# Editing a minibinder against a Burkholderiales acyl carrier protein

Target, acyl carrier protein (possibly a single domain of it): MRPRLFREDQQLLALAALRVDDSICEFAREFDCRKVDTWIIRAVYEQLQMRLRHLHPAFPVRADDRLKEDLFLDDDDLEMDLVHEIEERTGRSLKDFSANPCRGKVVTVSDLVLFFQAQPKAESAT

Starting binder, 81 residues: MSEEEKRIRRLRQELRELLQDIFRMLLEEIENESDGDDDGDDDEYDLLHIRFQFQDQIENELNAFEMEALIEALKKIKEQQ

Predicted complex (target, then binder):
């Protein structure tokens, strides 16, 4: 268990070293920004970086990274604070996702972005 | 949550929507110019860079009065389309 976590940390640090020139702009270019809100793109990118902040101050996340297999984020990591912070930053409601075509299919970072893009906007007027 | 916090959330939501609308219009303007199929991607990258720097300022630096002023200015810009 613990040696496996240490190996995962080393793999992430090596990946970050390969990506030294990446920024949020490189990440955003993986999406059609005419169709995908850049507020969602940024919120997902930064919240994933926050989860990895113990290893790297600004981990260079890419859209095709797999949340569990490449970033080593389990269901608890994803379901606790991360998605609620994204909900807050984007105004996309998590109250009901039964009609979301991405439901149950979120594997990569891009899947997470598209999941939120498909969620309804939270109505500020109740 | 306090009334001030609710007001700030409403202002942020409205600002997010206005900025996204204006950003889409600017992206489509870049595409419609088509003077350089070689240069269009660089202009999009520059626009993204500016957009994310601006988003940092909005999320971290603007108070409610500043957000209201910006919303009104953006509405006027959007209406002049």
């Amino acid at each position: 268990m613990r040696p496996r976590l240490f190996r995962e940390d080393q793999q992430l640090l090596a990946l970050a070293a390969l990506r030294v020139d990446d920024s949020i702009c490189e990440f955003a270019r993986e999406f059609d920004c005419r169709k995908v809100d850049t507020w969602i793109i940024r919120a997902v990118y930064e919240q994933l970086q926050m989860r990895l902040r113990h290893l790297h101050p600004a981990f260079p996340v890419r859209a095709d990274d797999r949340l569990k297999e490449d970033l080593f984020l389990d269901d608890d990591d994803l379901e606790m604070d991360l998605v609620h912070e994204i909900e807050e930053r984007t105004g996309r409601s998590l109250k009901d996702f039964s009609a979301n075509p991405c439901r149950g299919k979120v594997v990569t970072v891009s899947d997470l972005v598209l999941f939120f893009q498909a969620q309804p906007k939270a109505e500020s007027a109740t | 949550m306090s009334e001030e916090e609710k007001r700030i959330r409403r202002l942020r939501q409205e600002l997010r929507e206005l900025l996204q609308d204006i950003f889409r219009m600017l992206l489509e303007e870049i595409e419609n110019e088509s003077d350089g199929d070689d240069d269009g991607d660089d202009d999009e990258y520059d626009l993204l860079h500016i957009r994310f720097q601006f988003q940092d300022q909005i999320e971290n630096e603007l108070n409610a009065f500043e957000m209201e002023a910006l919303i009104e200015a953006l509405k006027k810009i959007k209406e002049q389309q």

The site centers on the target's Thr38 and Trp39, with a largely nonpolar patch formed by Ile24, Cys25, Ala28 and Cys33. The target's Arg29, Arg34, Arg42 and Arg89 supply positive charge, and two binder helices lie across this surface.

All structures and effects on binding here are computed, and none has been tested by experiment. Each mutant is made from and compared with the template, the best design so far.

## The second helix along the site

Changing glutamate 59 to proline is predicted to leave binding about the same. Proline still rests against the target's Trp39. It gives up a salt bridge to target Arg89 but also removes a negative charge near target Glu46, effects that may cancel. The template stays.

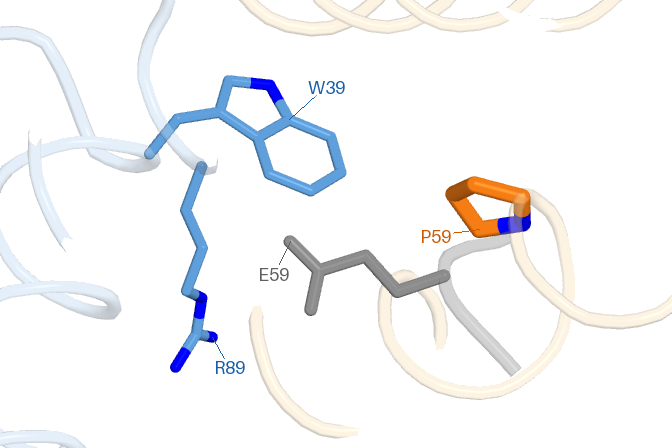
Glutamate 59 to proline beside target Trp39 and Arg89, with the old side chain gray, the new one orange and target residues blue. Each close-up shows one of several predicted models, with close polar atoms joined by dashes; the description keeps to bonds found in a majority of the models.

The edit of glutamate 44 to isoleucine is computed to be favorable. Glutamate only grazes target Arg34, and isoleucine only grazes target Arg29, so direct contacts explain little. Elsewhere, binder Leu19 settles against target Trp39, which may help. This mutant becomes the template.

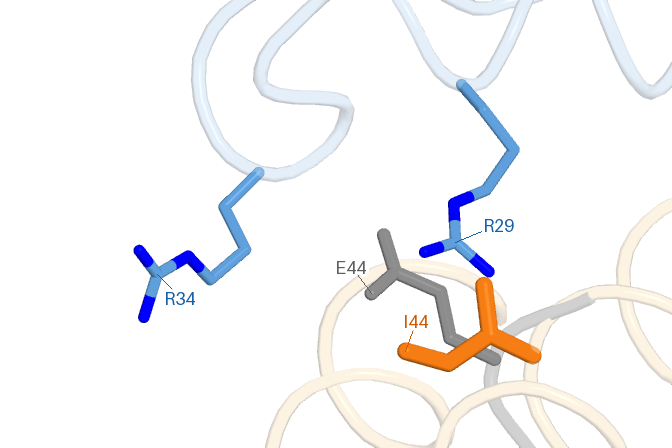
Glutamate 44 to isoleucine, with target Arg29 and Arg34.

A mutant taking isoleucine 58 to valine is predicted to bind worse. Valine, although smaller, makes fuller contact with target Trp39 in the model, so the contacts do not explain the loss. Isoleucine stays.

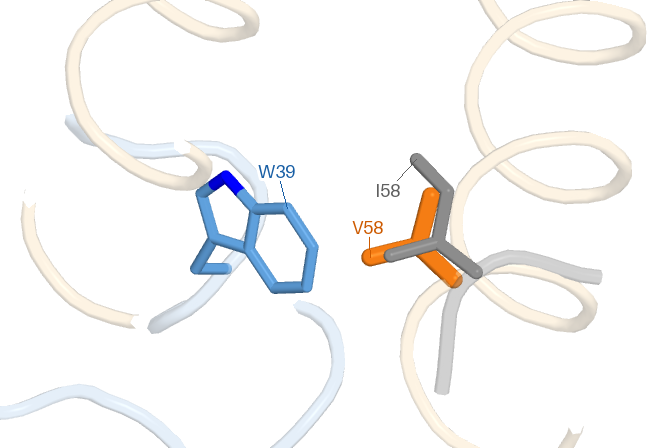
Isoleucine 58 to valine, with target Trp39.

## The first helix against target Arg34 and Trp39

Changing glutamate 31 to alanine is predicted to diminish binding. Glutamate forms a salt bridge with Arg34 in a target loop, whereas alanine is uncharged and hardly reaches it. The lost charge pair is the likely cost, and the edit is dropped.

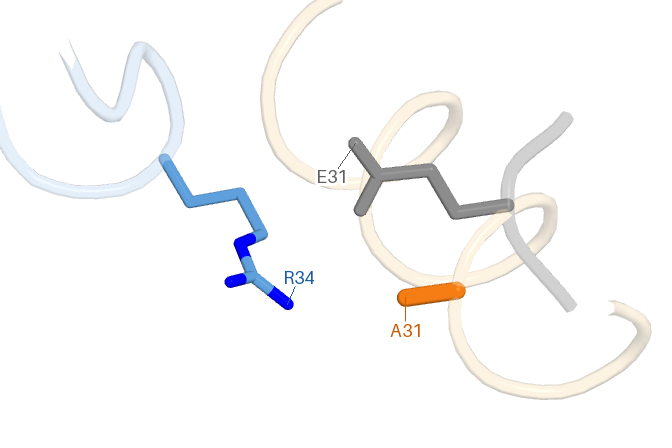
Glutamate 31 to alanine, with target Arg34.

Together, arginine 9 to lysine and leucine 19 to threonine are predicted to boost binding. Neither side chain at position 9 holds a stable target contact. At position 19, nonpolar contact with target Trp39 gives way to a hydrogen bond, a reminder that tryptophan offers a polar NH as well as a broad ring. Binder Gln55 also gains a hydrogen bond to target Thr38, and binder Ile58 meets target Trp39. The edits are not tested separately, and both enter the template.

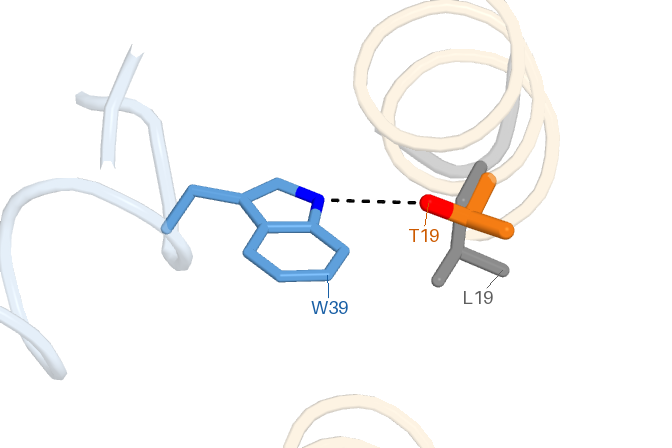
Leucine 19 to threonine, with target Trp39.

## The second helix from target Arg89 to Cys25

The edit of glutamate 59 to asparagine is computed to be unfavorable. In this template, glutamate pairs with target Arg42 as well as Arg89. Neutral asparagine touches target Trp39 but cannot replace those salt bridges. Glutamate's fuller role here may explain why removing it now costs more than it does with proline in the starting design. The template is unchanged.

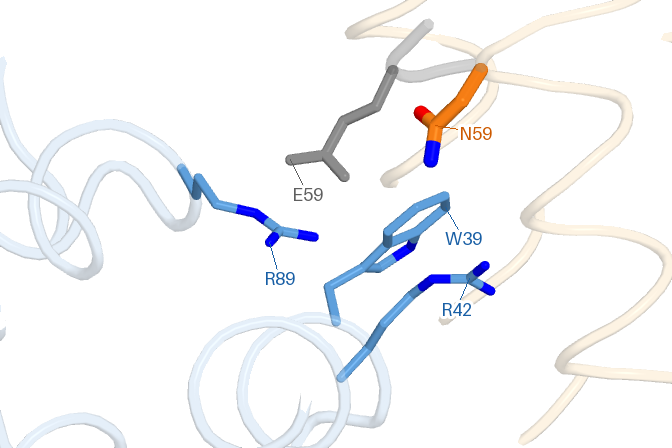
Glutamate 59 to asparagine, with target Trp39, Arg42 and Arg89.

A mutant combining histidine 49 to isoleucine with glutamine 55 to asparagine is predicted to bind far worse. Isoleucine sits more closely against target Cys25. Asparagine, a carbon shorter than glutamine, contacts target Trp39 and Arg42 but loses the hydrogen bonds to the side chain and backbone of target Thr38. Lost reach is a plausible cause, although either edit could contribute. Neither is kept.

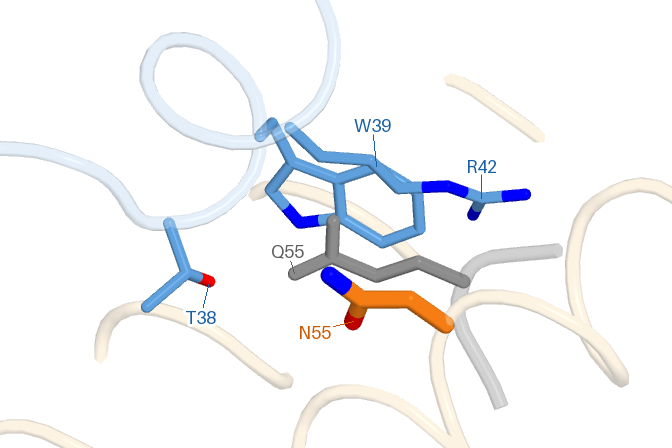
Glutamine 55 to asparagine, with target Thr38, Trp39 and Arg42.

## Around target Arg29 and the Arg34 loop

Changing glutamate 31 to histidine and tyrosine 45 to arginine is predicted to diminish binding sharply. Histidine stays against target Arg34 without the salt bridge. On the second helix, arginine trades tyrosine's contact with target Cys25 for a position near the similarly charged target Arg29. Both changes may hurt, but their shares are unknown, and the pair is discarded.

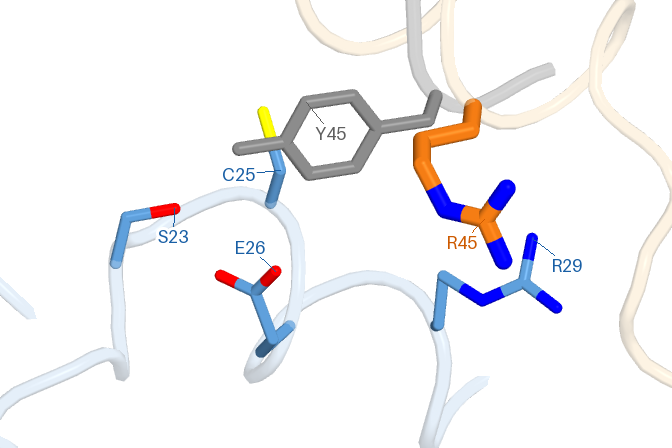
Tyrosine 45 to arginine, with target Cys25, Glu26 and Arg29.

On the first helix, arginine 24 to serine is computed to be roughly neutral. Serine preserves the hydrogen bond to the backbone of target Arg34 while losing the salt bridge to target Asp37, which suggests that this bridge adds little. The template retains arginine.

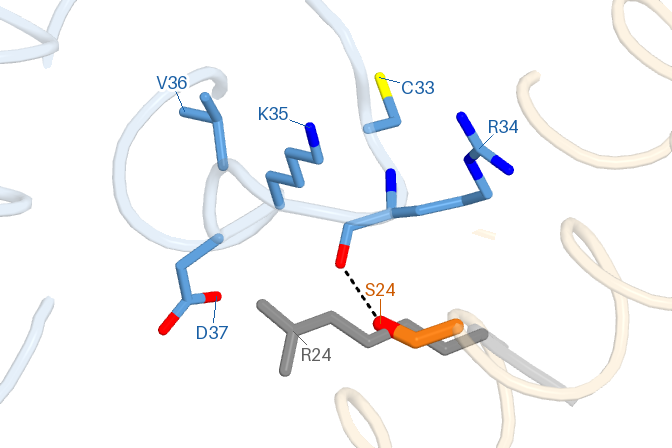
Arginine 24 to serine, with the target loop from Cys33 to Asp37.

On the second helix, aspartate 39 to glutamate is predicted to boost binding. Neither residue has a lasting contact with the target, and binder Arg24 loses its bridge to target Asp37, so the contacts leave the gain unexplained. The edit is carried forward.

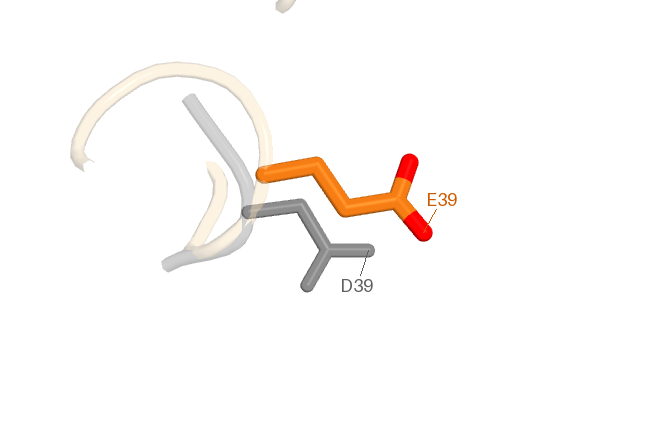
Aspartate 39 to glutamate, with no target residue near enough to draw.

The pairing of lysine 9 to leucine with glutamate 31 to aspartate is computed to be unfavorable. Leucine loses lysine's faint contact with target Glu88. Aspartate keeps the salt bridge to target Arg34 but no longer lies snugly against it, so length may matter alongside charge. Binder Asp41 and Ile44 also lose their hold on target Arg29. Neither edit is adopted.

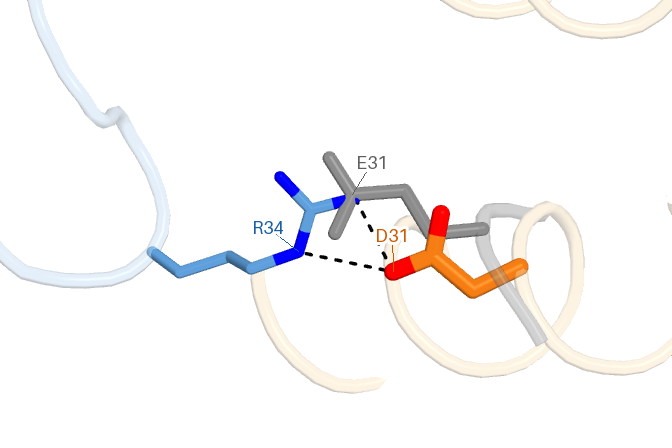
Glutamate 31 to aspartate, with target Arg34.

## Both helices around target Thr38 and Arg42

With glutamate 28 to aspartate and glutamate 59 to arginine, the mutant is predicted to bind much worse. Aspartate, on the first helix, adds a salt bridge to target Arg34. The new arginine pairs with target Glu46 but puts positive charge beside target Arg42 and Arg89, glutamate's former partners. That repulsion plausibly outweighs the new bridges, and the template stands.

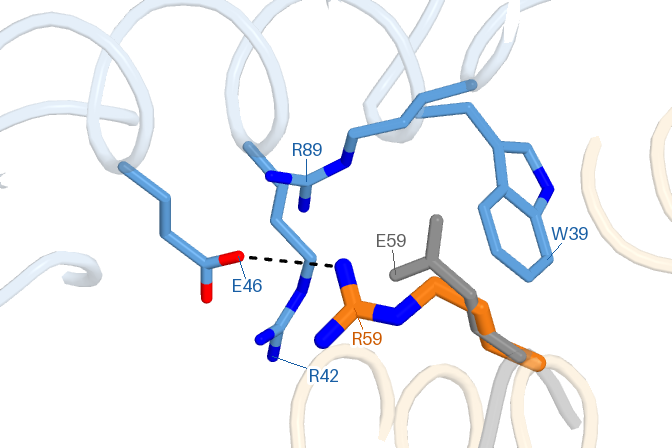
Glutamate 59 to arginine, with target Trp39, Arg42, Glu46 and Arg89.

Changing glutamine 20 to phenylalanine and tyrosine 45 to phenylalanine is computed to be strongly unfavorable. Glutamine reaches from the first helix to hydrogen-bond with target Thr38. Its replacement has no polar group to do so and merely brushes the neighboring loop. Binder Phe45 keeps contact with target Cys25 and adds Glu26 and Arg29. The lost hydrogen bonds may explain the result, though neither edit is isolated. Both are dropped.

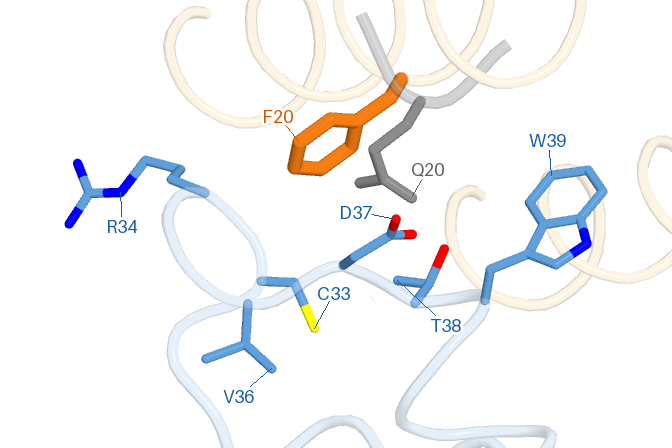
Glutamine 20 to phenylalanine, with target Cys33, Val36, Asp37 and Thr38.

A mutant carrying tyrosine 45 to lysine and aspartate 56 to arginine, both on the second helix, is predicted to bind better. Lysine only skims target Cys25, Glu26 and Arg29, where tyrosine rests firmly on the cysteine. Arginine replaces a salt bridge to target Arg42 with a like charge nearby. These contacts do not account for the gain, and simple charge matching would point the other way. Both edits join the template.

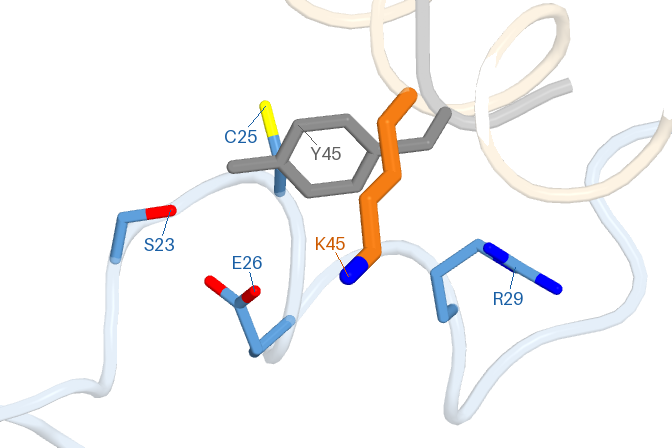
Tyrosine 45 to lysine, with target Cys25, Glu26 and Arg29.

## The second helix beside target Trp39

On this template, isoleucine 58 to valine is predicted to diminish binding, as it does earlier. Both side chains touch target Trp39, but the mutant loses binder Thr19's hydrogen bond to that residue and binder Arg10's contact with target Ser124. Isoleucine's extra carbon may support the binder's own packing in both templates, and isoleucine is retained.

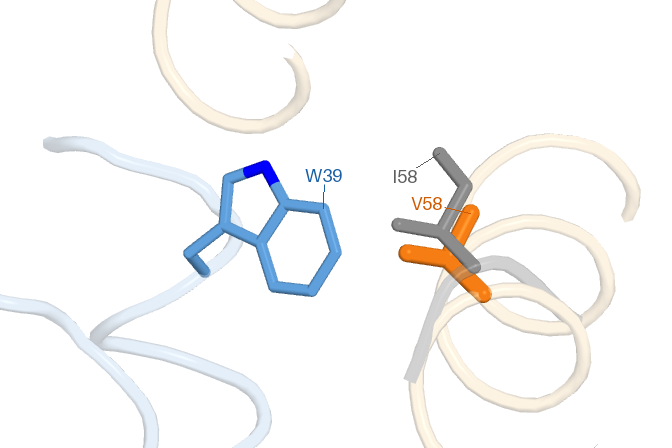
Isoleucine 58 to valine, with target Trp39.

Changing glutamate 59 to leucine is computed to be highly unfavorable. Leucine maintains contact with target Trp39 but forfeits the salt bridges to target Arg42 and Arg89. Nonpolar contact seems a poor substitute once both arginines are engaged, and the edit is set aside.

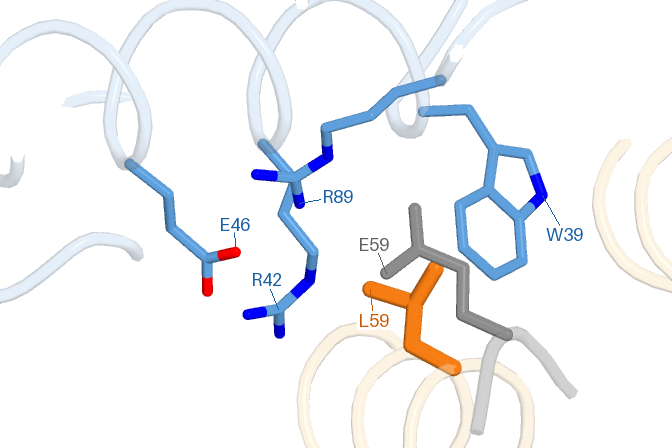
Glutamate 59 to leucine, with target Trp39, Arg42, Glu46 and Arg89.

## The whole interface

The best design carries Lys9, Thr19, Glu39, Ile44, Lys45 and Arg56, and is predicted to bind far better than the starting binder, with a confidently modeled interface.

Final sequence: MSEEEKRIKRLRQELRELTQDIFRMLLEEIENESDGDDEGDDDIKDLLHIRFQFQRQIENELNAFEMEALIEALKKIKEQQ

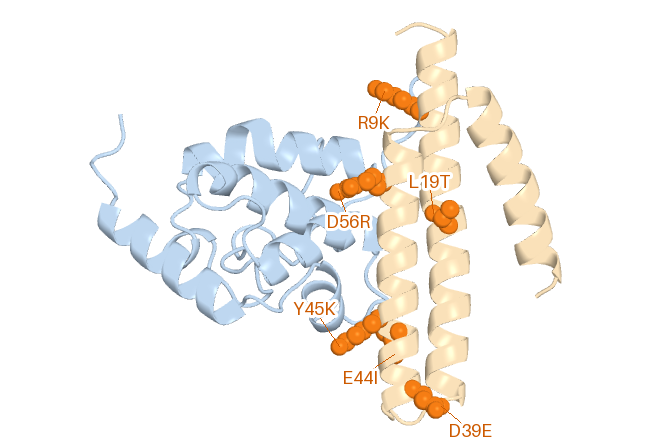
The final complex, with the target pale blue, the binder pale orange and side chains that differ from the start as orange spheres.

The predictions favor a binder that surrounds target Thr38 and Trp39 with hydrogen bonds and close packing. Binder Gln20, Arg51 and Gln55 bond to the threonine, while binder Arg16, Thr19 and Ile58 meet the tryptophan. Binder Phe23, Leu27, Leu48 and Phe52 cover the nonpolar patch with bulky hydrophobic side chains, although no mutant tests them.

The models also favor glutamate at binder position 31, facing target Arg34, and at 59, facing target Arg42 and Arg89, though proline is tolerated at 59 in the starting design. Single edits argue against alanine at 31, valine at 58, and asparagine or leucine at 59. Paired edits warn, less directly, against positive charge at 59 and against replacing the glutamines at 20 and 55. Salt bridges from binder positions 24 and 56 appear dispensable, so the predictions favor preserving those particular glutamates and the central hydrogen bonds over pairing every charge.